The starting design is a 91-residue minibinder that lays one strand and one helix against a thioesterase domain-containing protein from Pseudomonadota.

Target sequence: MKADERHLNPLGGVHGGFAATVLDSVTGCAVHSMLEAGVGYGTIDLNIKMCRPIPQNVELLATGNVINLSKNLGISEGKIVDENGKIYAYASATCMIIRK

Starting binder: HPPKQRLGTIEILIKEEDGIKTLIFILLISKEIWKEIEKFIKSNEKIRETARLKKVSDNRFYIIMESKDDTIFELMHEIVERINEVIDELQ

A model of the two together, with the target as the first chain:
């Protein structure tokens, strides 16, 4: 029952919006960190897999890393993990690289 | 020396308890970049009211935010945009 209270609270932690917003940020920042000054990016696709429910009262870490960087596209992935490396969410992102 | 750590990366700790959302930005950045981010946060009233700043080590800094209000996501976006701008300017 205690673990299920999140699912009984529609304002609680089962909403993908929190995870999606965080994963969008870390995947985008990973791509941006690899670009030259003055080169922007825009995320054109973000795919999220919710591997486990996000628990209450547990600190989780969101990280991002670049998978591939080409002239016009950056591909990155992100994950949300606990201190033991258990994966709660995974994302892949496709970013358009914006050059002037 | 060993390969240098890549600066300009962002990790985010998240927690939610009873509707309170906690975000901790973990920034691996130089002190020069941190100074500009700190100035931005202190000059932005809504962010300043929501965020606490902490130096963890010479190149590791935290921005700690808590709120029940979903506007925390828009503030997060503003912070990420500013971090990216400063990294572009100083790295």
């Amino acid at each position: 029952m205690k673990a299920d209270e999140r699912h009984l609270n529609p304002l609680g932690g089962v909403h993908g919006g929190f995870a999606a917003t965080v994963l969008d940020s870390v995947t985008g920042c990973a791509v941006h960190s690899m670009l030259e000054a003055g080169v922007g990016y825009g995320t054109i696709d973000l795919n999220i897999k919710m591997c486990r429910p996000i628990p209450q009262n547990v600190e989780l870490l969101a990280t991002g890393n670049v998978i591939n960087l080409s002239k016009n596209l950056g591909i990155s992935e992100g994950k949300i993990v606990d201190e033991n490396g258990k994966i709660y969410a995974y994302a892949s992102a496709t970013c358009m690289i914006i050059r002037k | 020396h060993p390969p240098k750590q890549r600066l300009g990366t962002i990790e985010i700790l998240i927690k939610e308890e009873d509707g309170i959302k906690t975000l901790i930005f973990i920034l691996l950045i130089s002190k020069e970049i941190w100074k500009e981010i700190e100035k931005f946060i202190k000059s932005n009233e809504k962010i300043r009211e929501t965020a606490r700043l902490k130096k963890v080590s010479d190149n590791r800094f935290y921005i700690i935010m808590e709120s029940k209000d979903d506007t925390i996501f828009e503030l997060m976006h503003e912070i990420v945009e500013r971090i990216n701008e400063v990294i572009d300017e100083l790295q």

The structures and binding effects described here are computed predictions, plausible but never measured.

The binder's first strand pairs with a target strand and its adjoining loop: binder Ile12, Ile14 and Glu16 form backbone hydrogen bonds with target Ala62, Leu60 and Asn57, respectively. The binder's third helix follows a target helix, setting Phe73 against target Phe18, Met76 against target Thr21 and Val22, and Asn84 and Asp88 against target His32. Each candidate modifies the current lead, the best design so far.

## Candidate 1

Swapping Ile14 to Leu in the first strand leaves predicted binding essentially unchanged. Leucine keeps the backbone pairing and the contacts with target Phe18, Val22 and Leu60 but loses Ile80. This hydrophobic patch seems to accept either isomer, and the starting design stays.

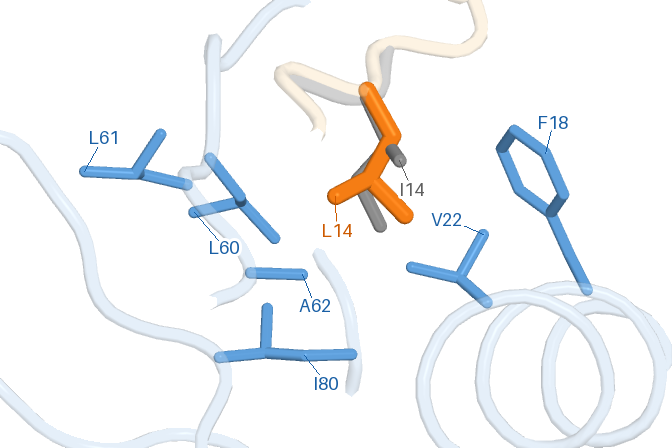
Ile14 to Leu, with the old side chain gray, the new one orange, and target residues including Phe18, Val22, Leu60 and Ile80 blue. Only one of the repeated predictions is pictured each time, with dashes for its possible hydrogen bonds; the discussion ignores those that don't recur across predictions.

## Candidate 2

Arg6 to Lys in the opening loop and Met76 to Lys in the third helix together improve predicted binding, and both are kept. Lys6 touches target Ser33 but lacks arginine's hydrogen bond to it and its contact with target Met34. Lys76 gives up target Val22 and hydrogen-bonds to Thr21 and Ser25. These polar bonds may explain the gain, though neither swap is tested alone.

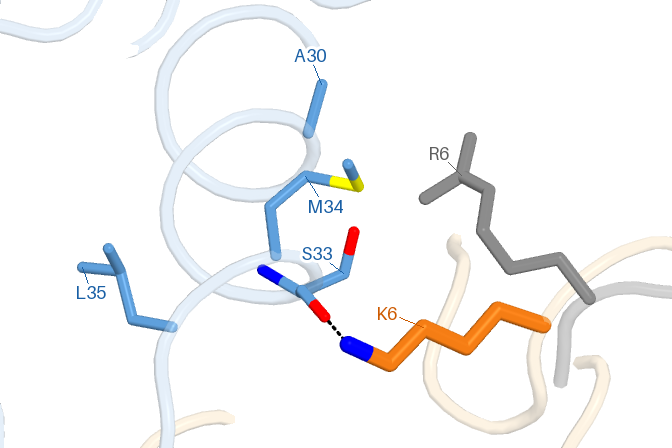
Arg6 to Lys beside target Ser33 and Met34.

## Candidate 3

Lys15 to Tyr with Glu16 to Ile, both in the first strand, is predicted to weaken binding greatly. In the current lead, Lys15 lies along target Asn57, Val58 and Glu59, while Glu16 pairs with the Asn57 backbone. The candidate cannot be placed reliably, so a preference for polar side chains here is only a guess.

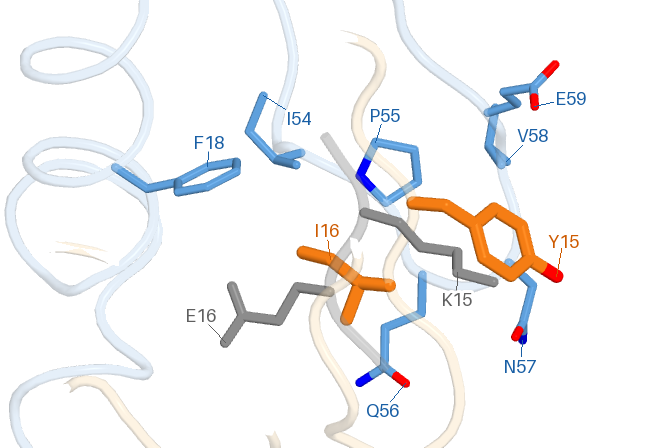
Lys15 to Tyr and Glu16 to Ile near target Asn57, Val58 and Glu59.

## Candidate 4

Lys6 to Gly and Glu17 to Pro bring a large predicted loss. The original residues touch target Ser33 and Asn57, respectively, and the candidate's position on the target is uncertain. Proline lacks a backbone amide hydrogen and may distort the end of the first strand, while glycine may loosen the loop.

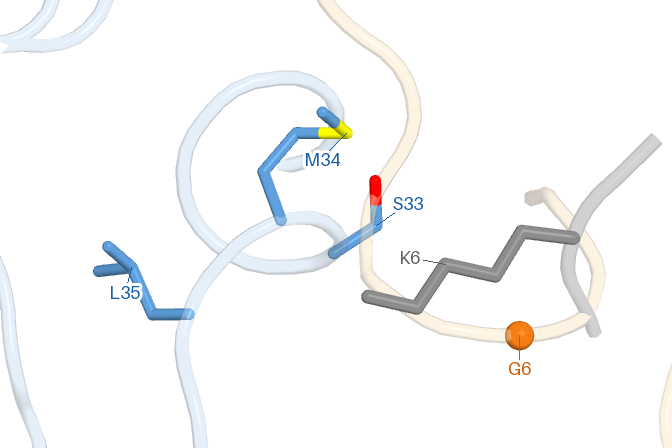
Lys6 to Gly, overlaid on the earlier pose, near target Ser33, Met34 and Leu35.

## Candidate 5

With Ile14 to Phe and Glu17 to Tyr, the design is a poorer predicted binder. Phe14 meets the same target residues as isoleucine (Phe18, Val22, Leu60 and Ile80), and Tyr17 still touches target Asn57. The contacts do not explain the loss, although a ring at position 14 could crowd a site that suits isoleucine and leucine.

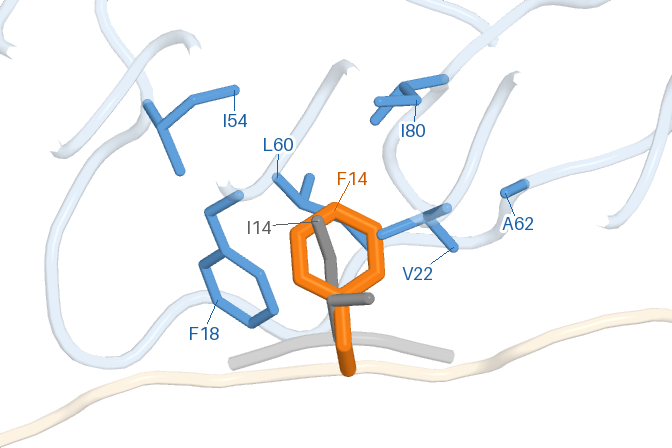
Ile14 to Phe among target Phe18, Val22, Leu60 and Ile80.

## Candidate 6

Lys6 to Met plus Phe73 to Ile makes little difference to predicted binding, and neither is adopted. Met6 loses target Ser33, while Ile73 keeps target Thr21 but leaves Phe18. The aromatic ring at position 73 appears dispensable.

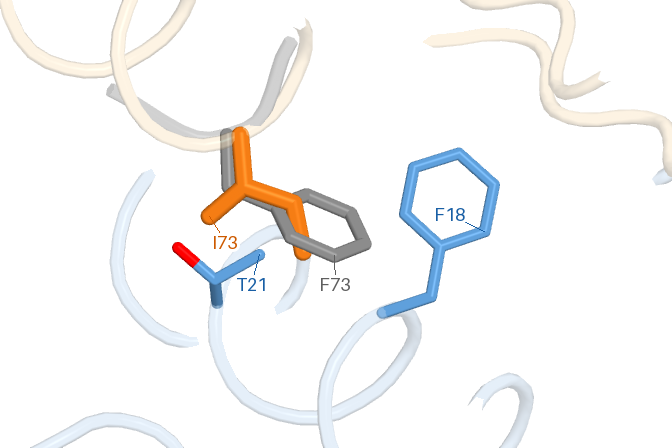
Phe73 to Ile beside target Phe18 and Thr21.

## Candidate 7

Phe73 to Val, made alone, is predicted to boost binding and enters the current lead. Valine reaches target Phe18 and Thr21 just as phenylalanine does. With the partners unchanged, a likely reading is that a compact hydrophobic group fits more comfortably between the helices.

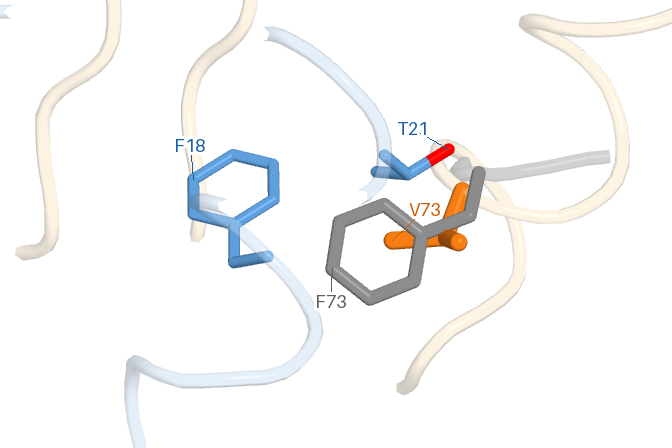
Phe73 to Val beside target Phe18 and Thr21.

## Candidate 8

Ile72 to Leu and Val80 to Thr, both in the third helix, sharply reduce predicted binding. Leu72 loses isoleucine's contact with target Phe18. Val80 only grazes target Ser25 and Cys29, whereas Thr80 hydrogen-bonds to Ser25. The new bond apparently fails to offset the loss of nonpolar contact, though either swap could be responsible.

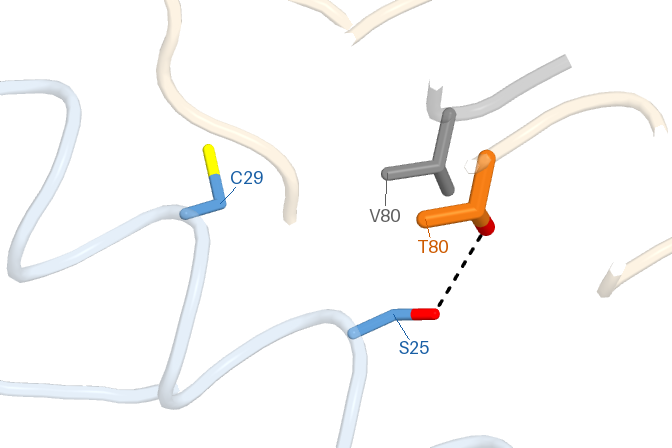
Val80 to Thr near target Ser25 and Cys29.

## Candidate 9

Val73 to Ser with Asn84 to His, in the same helix, gives a much poorer predicted binder. The swaps remove valine's nonpolar surface from target Phe18 and Thr21 and replace an amide that hydrogen-bonds to target His32 and Tyr41. No dependable arrangement emerges, so the new contacts are unknown.

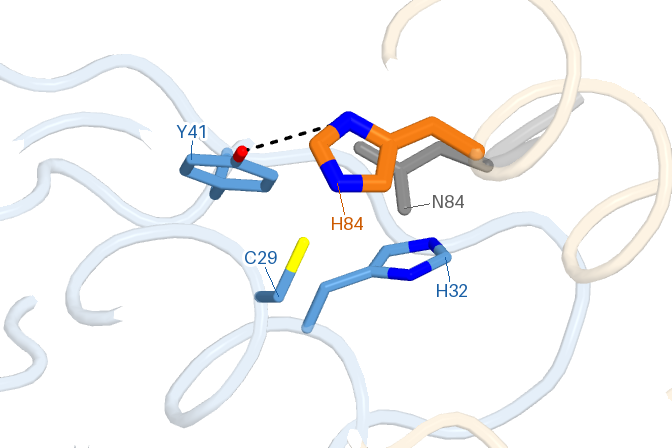
Asn84 to His near target Cys29, His32 and Tyr41.

## Candidate 10

Leu28 to Asp in the second strand, combined with Ile72 to Leu, is predicted to diminish binding. Position 28 makes no lasting contact with the target in either form, though a charge there might disturb the binder's own fold. Leu72 again loses target Phe18, suggesting that side-chain branching matters here.

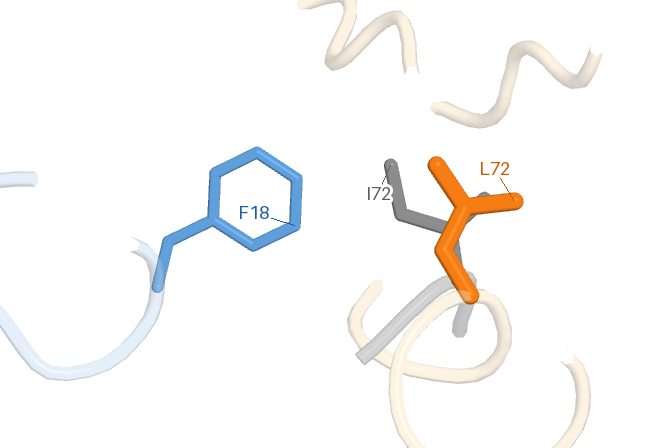
Ile72 to Leu beside target Phe18.

## Candidate 11

Asn84 to His and Asp88 to Glu, late in the third helix, yield a predicted loss. Both new residues still hydrogen-bond to target His32. His84 also touches target Cys29 and Tyr41 but lacks asparagine's hydrogen bond to Tyr41. The larger side chains may add contact at the expense of polar geometry.

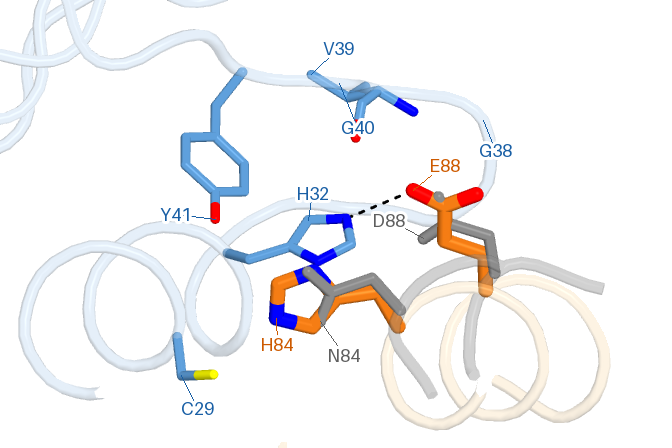
Asn84 to His and Asp88 to Glu around target Cys29, His32 and Tyr41.

## Candidate 12

When Ile72 to Leu is paired with Val73 to Ser, predicted binding is greatly reduced. Neither new residue holds the target, so both positions lose target Phe18 and position 73 also loses Thr21. Binder Lys76 no longer hydrogen-bonds to that threonine either. This end of the helix seems to need a hydrophobic anchor.

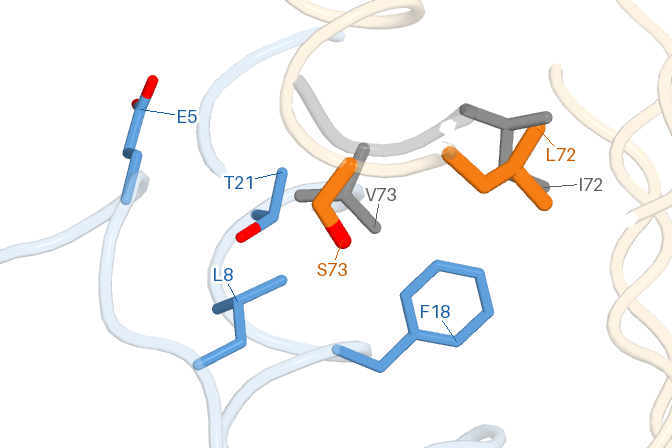
Ile72 to Leu and Val73 to Ser near target Phe18 and Thr21.

## Candidate 13

Ser43 to Glu in the first helix, with Val73 to Phe, is predicted to weaken binding. Position 43 does not engage the target before or after, and Phe73 retains target Phe18 and Thr21. The result agrees with the earlier preference for valine, although Glu43 may contribute.

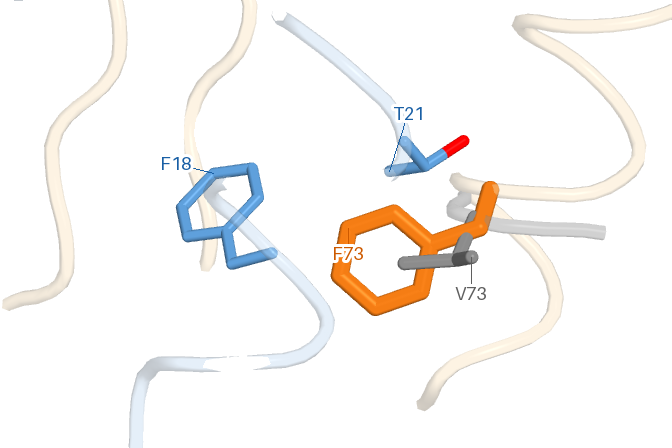
Val73 to Phe beside target Phe18 and Thr21.

## Candidate 14

Ile12 to Gly and Lys15 to Leu cause a steep predicted loss. Glycine removes the side chain that rests against target Val22 and Val26, and it generally destabilizes strands. Leucine removes the charge beside target Asn57, Val58 and Glu59. Either could matter, but the modelled complex is too uncertain to tell.

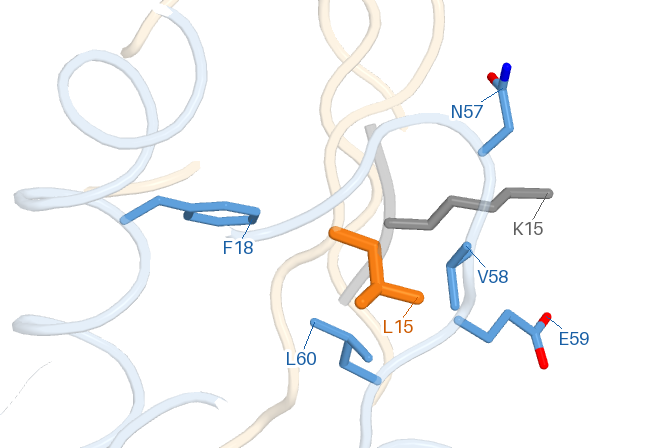
Lys15 to Leu, overlaid on the earlier pose, near target Asn57, Val58 and Glu59.

## Candidate 15

Ile24 to Thr in the second strand, with Lys76 to Leu, makes a better predicted binder, which becomes the current lead. Neither residue at position 24 engages the target. Leu76 trades hydrogen bonds with target Thr21 and Ser25 for nonpolar contact with Thr21 and Val22, so lysine's bonds appear unnecessary. The original methionine has the same partners, and the gain may reflect leucine's shape or an indirect effect of Thr24.

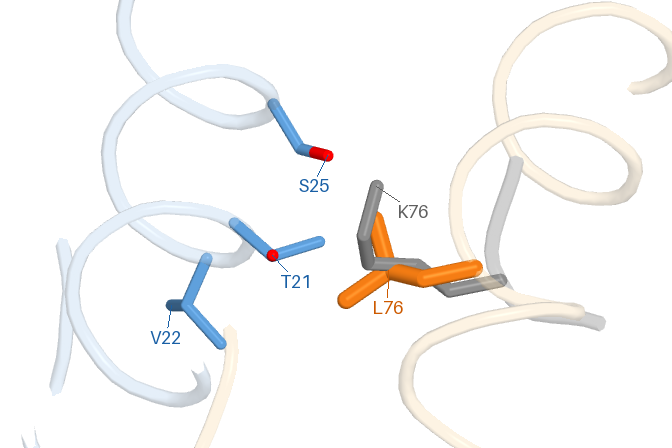
Lys76 to Leu near target Thr21, Val22 and Ser25.

## Candidate 16

Glu16 to Tyr in the first strand and Lys21 to Glu in the second reduce predicted binding. Tyr16 preserves the backbone pairing with target Asn57 and still touches target His15, but loses glutamate's hydrogen bond to it. Glu21 keeps target Phe18 but, being shorter than lysine, misses Val14. Either lost interaction might account for the decline.

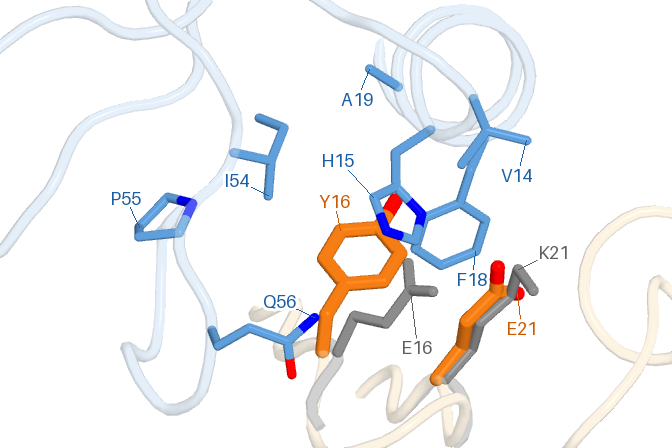
Glu16 to Tyr and Lys21 to Glu near target Val14, His15 and Phe18.

## Candidate 17

Val73 to His together with Asp88 to Glu is predicted to diminish binding. His73 touches target Phe18 but not Thr21, and Glu88 leaves target His32 for Gly38 and Val39. Binder Leu76 also loses target Val22, which suggests that the helix sits less snugly.

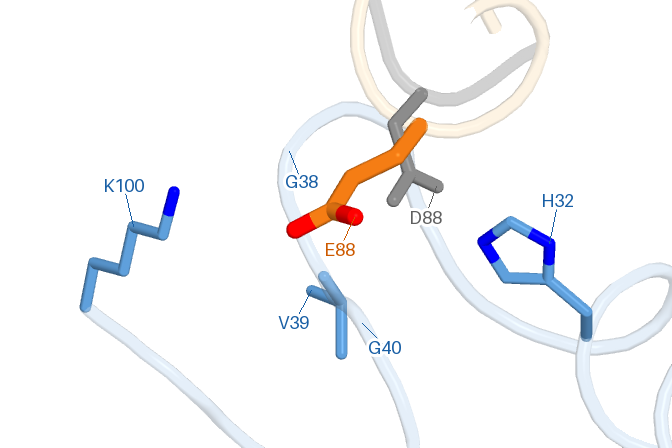
Asp88 to Glu, with the old binder overlaid on the new pose, near target His32, Gly38 and Val39.

## Candidate 18

Glu17 to Phe in the first strand and His77 to Gly in the third helix are predicted to strengthen binding greatly, and both are kept. Phe17 touches target Asn57 as glutamate does. His77 has no persistent partner, whereas Gly77 brushes target Cys29 and His32. The binder shifts, bringing its Lys6 against target Met34 and its Leu7 and Gly8 to target Ser33, while its Leu23 leaves target Phe18. Removing bulk at position 77 may permit this reseating, but the swaps are not tested separately.

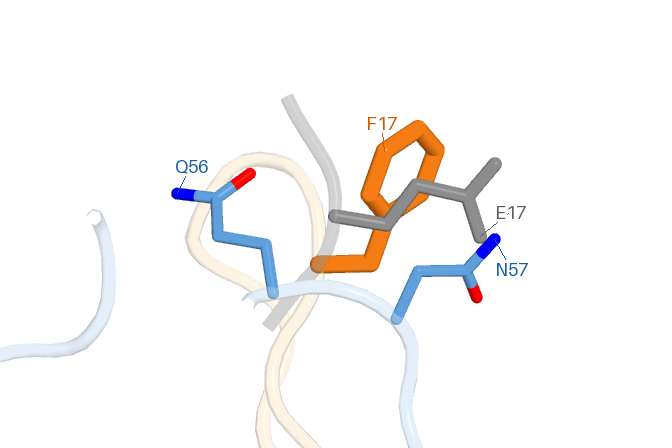
Glu17 to Phe beside target Gln56 and Asn57.

## The final design

Candidate 18 is the best design overall, a far better predicted binder than the start, with a confidently modelled interface.

Final binder: HPPKQKLGTIEILIKEFDGIKTLTFILLISKEIWKEIEKFIKSNEKIRETARLKKVSDNRFYIIMESKDDTIVELLGEIVERINEVIDELQ

Relative to the start, it carries Arg6 to Lys, Glu17 to Phe, Ile24 to Thr, Phe73 to Val, Met76 to Leu and His77 to Gly.

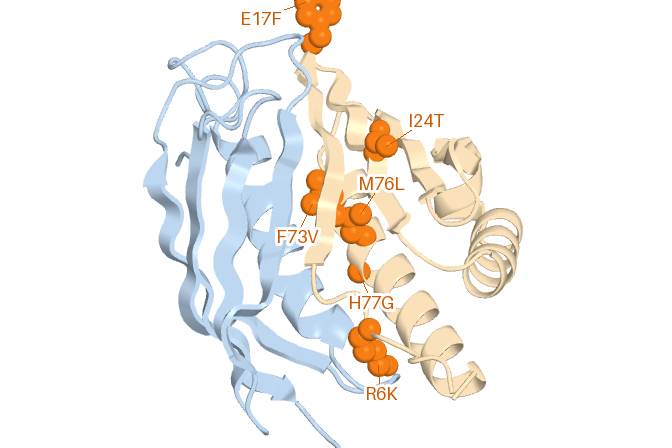
The final complex, with the target pale blue, the binder pale orange and side chains that differ from the start as orange spheres.

## What the target wants

The predictions favor a binder strand that pairs with the target backbone, in the final design through Ile10, Ile12, Ile14 and Glu16 to target Gly64, Ala62, Leu60 and Asn57. The isoleucines cover a hydrophobic surface that includes target Phe18, Val22, Val26 and Ile80, and leucine serves about equally at position 14. Binder Lys15, Glu16 and Lys21 seem worth keeping, although the evidence comes from paired swaps.

On the helix, the clearest preference is for compact, hydrophobic valine at binder position 73, facing target Phe18 and Thr21. Leu76 and Gly77 each accompany a predicted gain, though neither Leu76 nor Ile72 remains a steady contact in the final pose. Farther along, binder Val80 meets target Cys29, His32 and Ser33, while polar Glu81, Asn84 and Asp88 supply hydrogen bonds to the stretch from target His32 to Gly38.

The predictions disfavor candidates with glycine or proline in the pairing strand, phenylalanine at position 14, leucine at 72, serine or a ring at 73, threonine at 80, histidine at 84 or glutamate at 88. Most of these appear only alongside another swap, so they are cautions rather than isolated effects.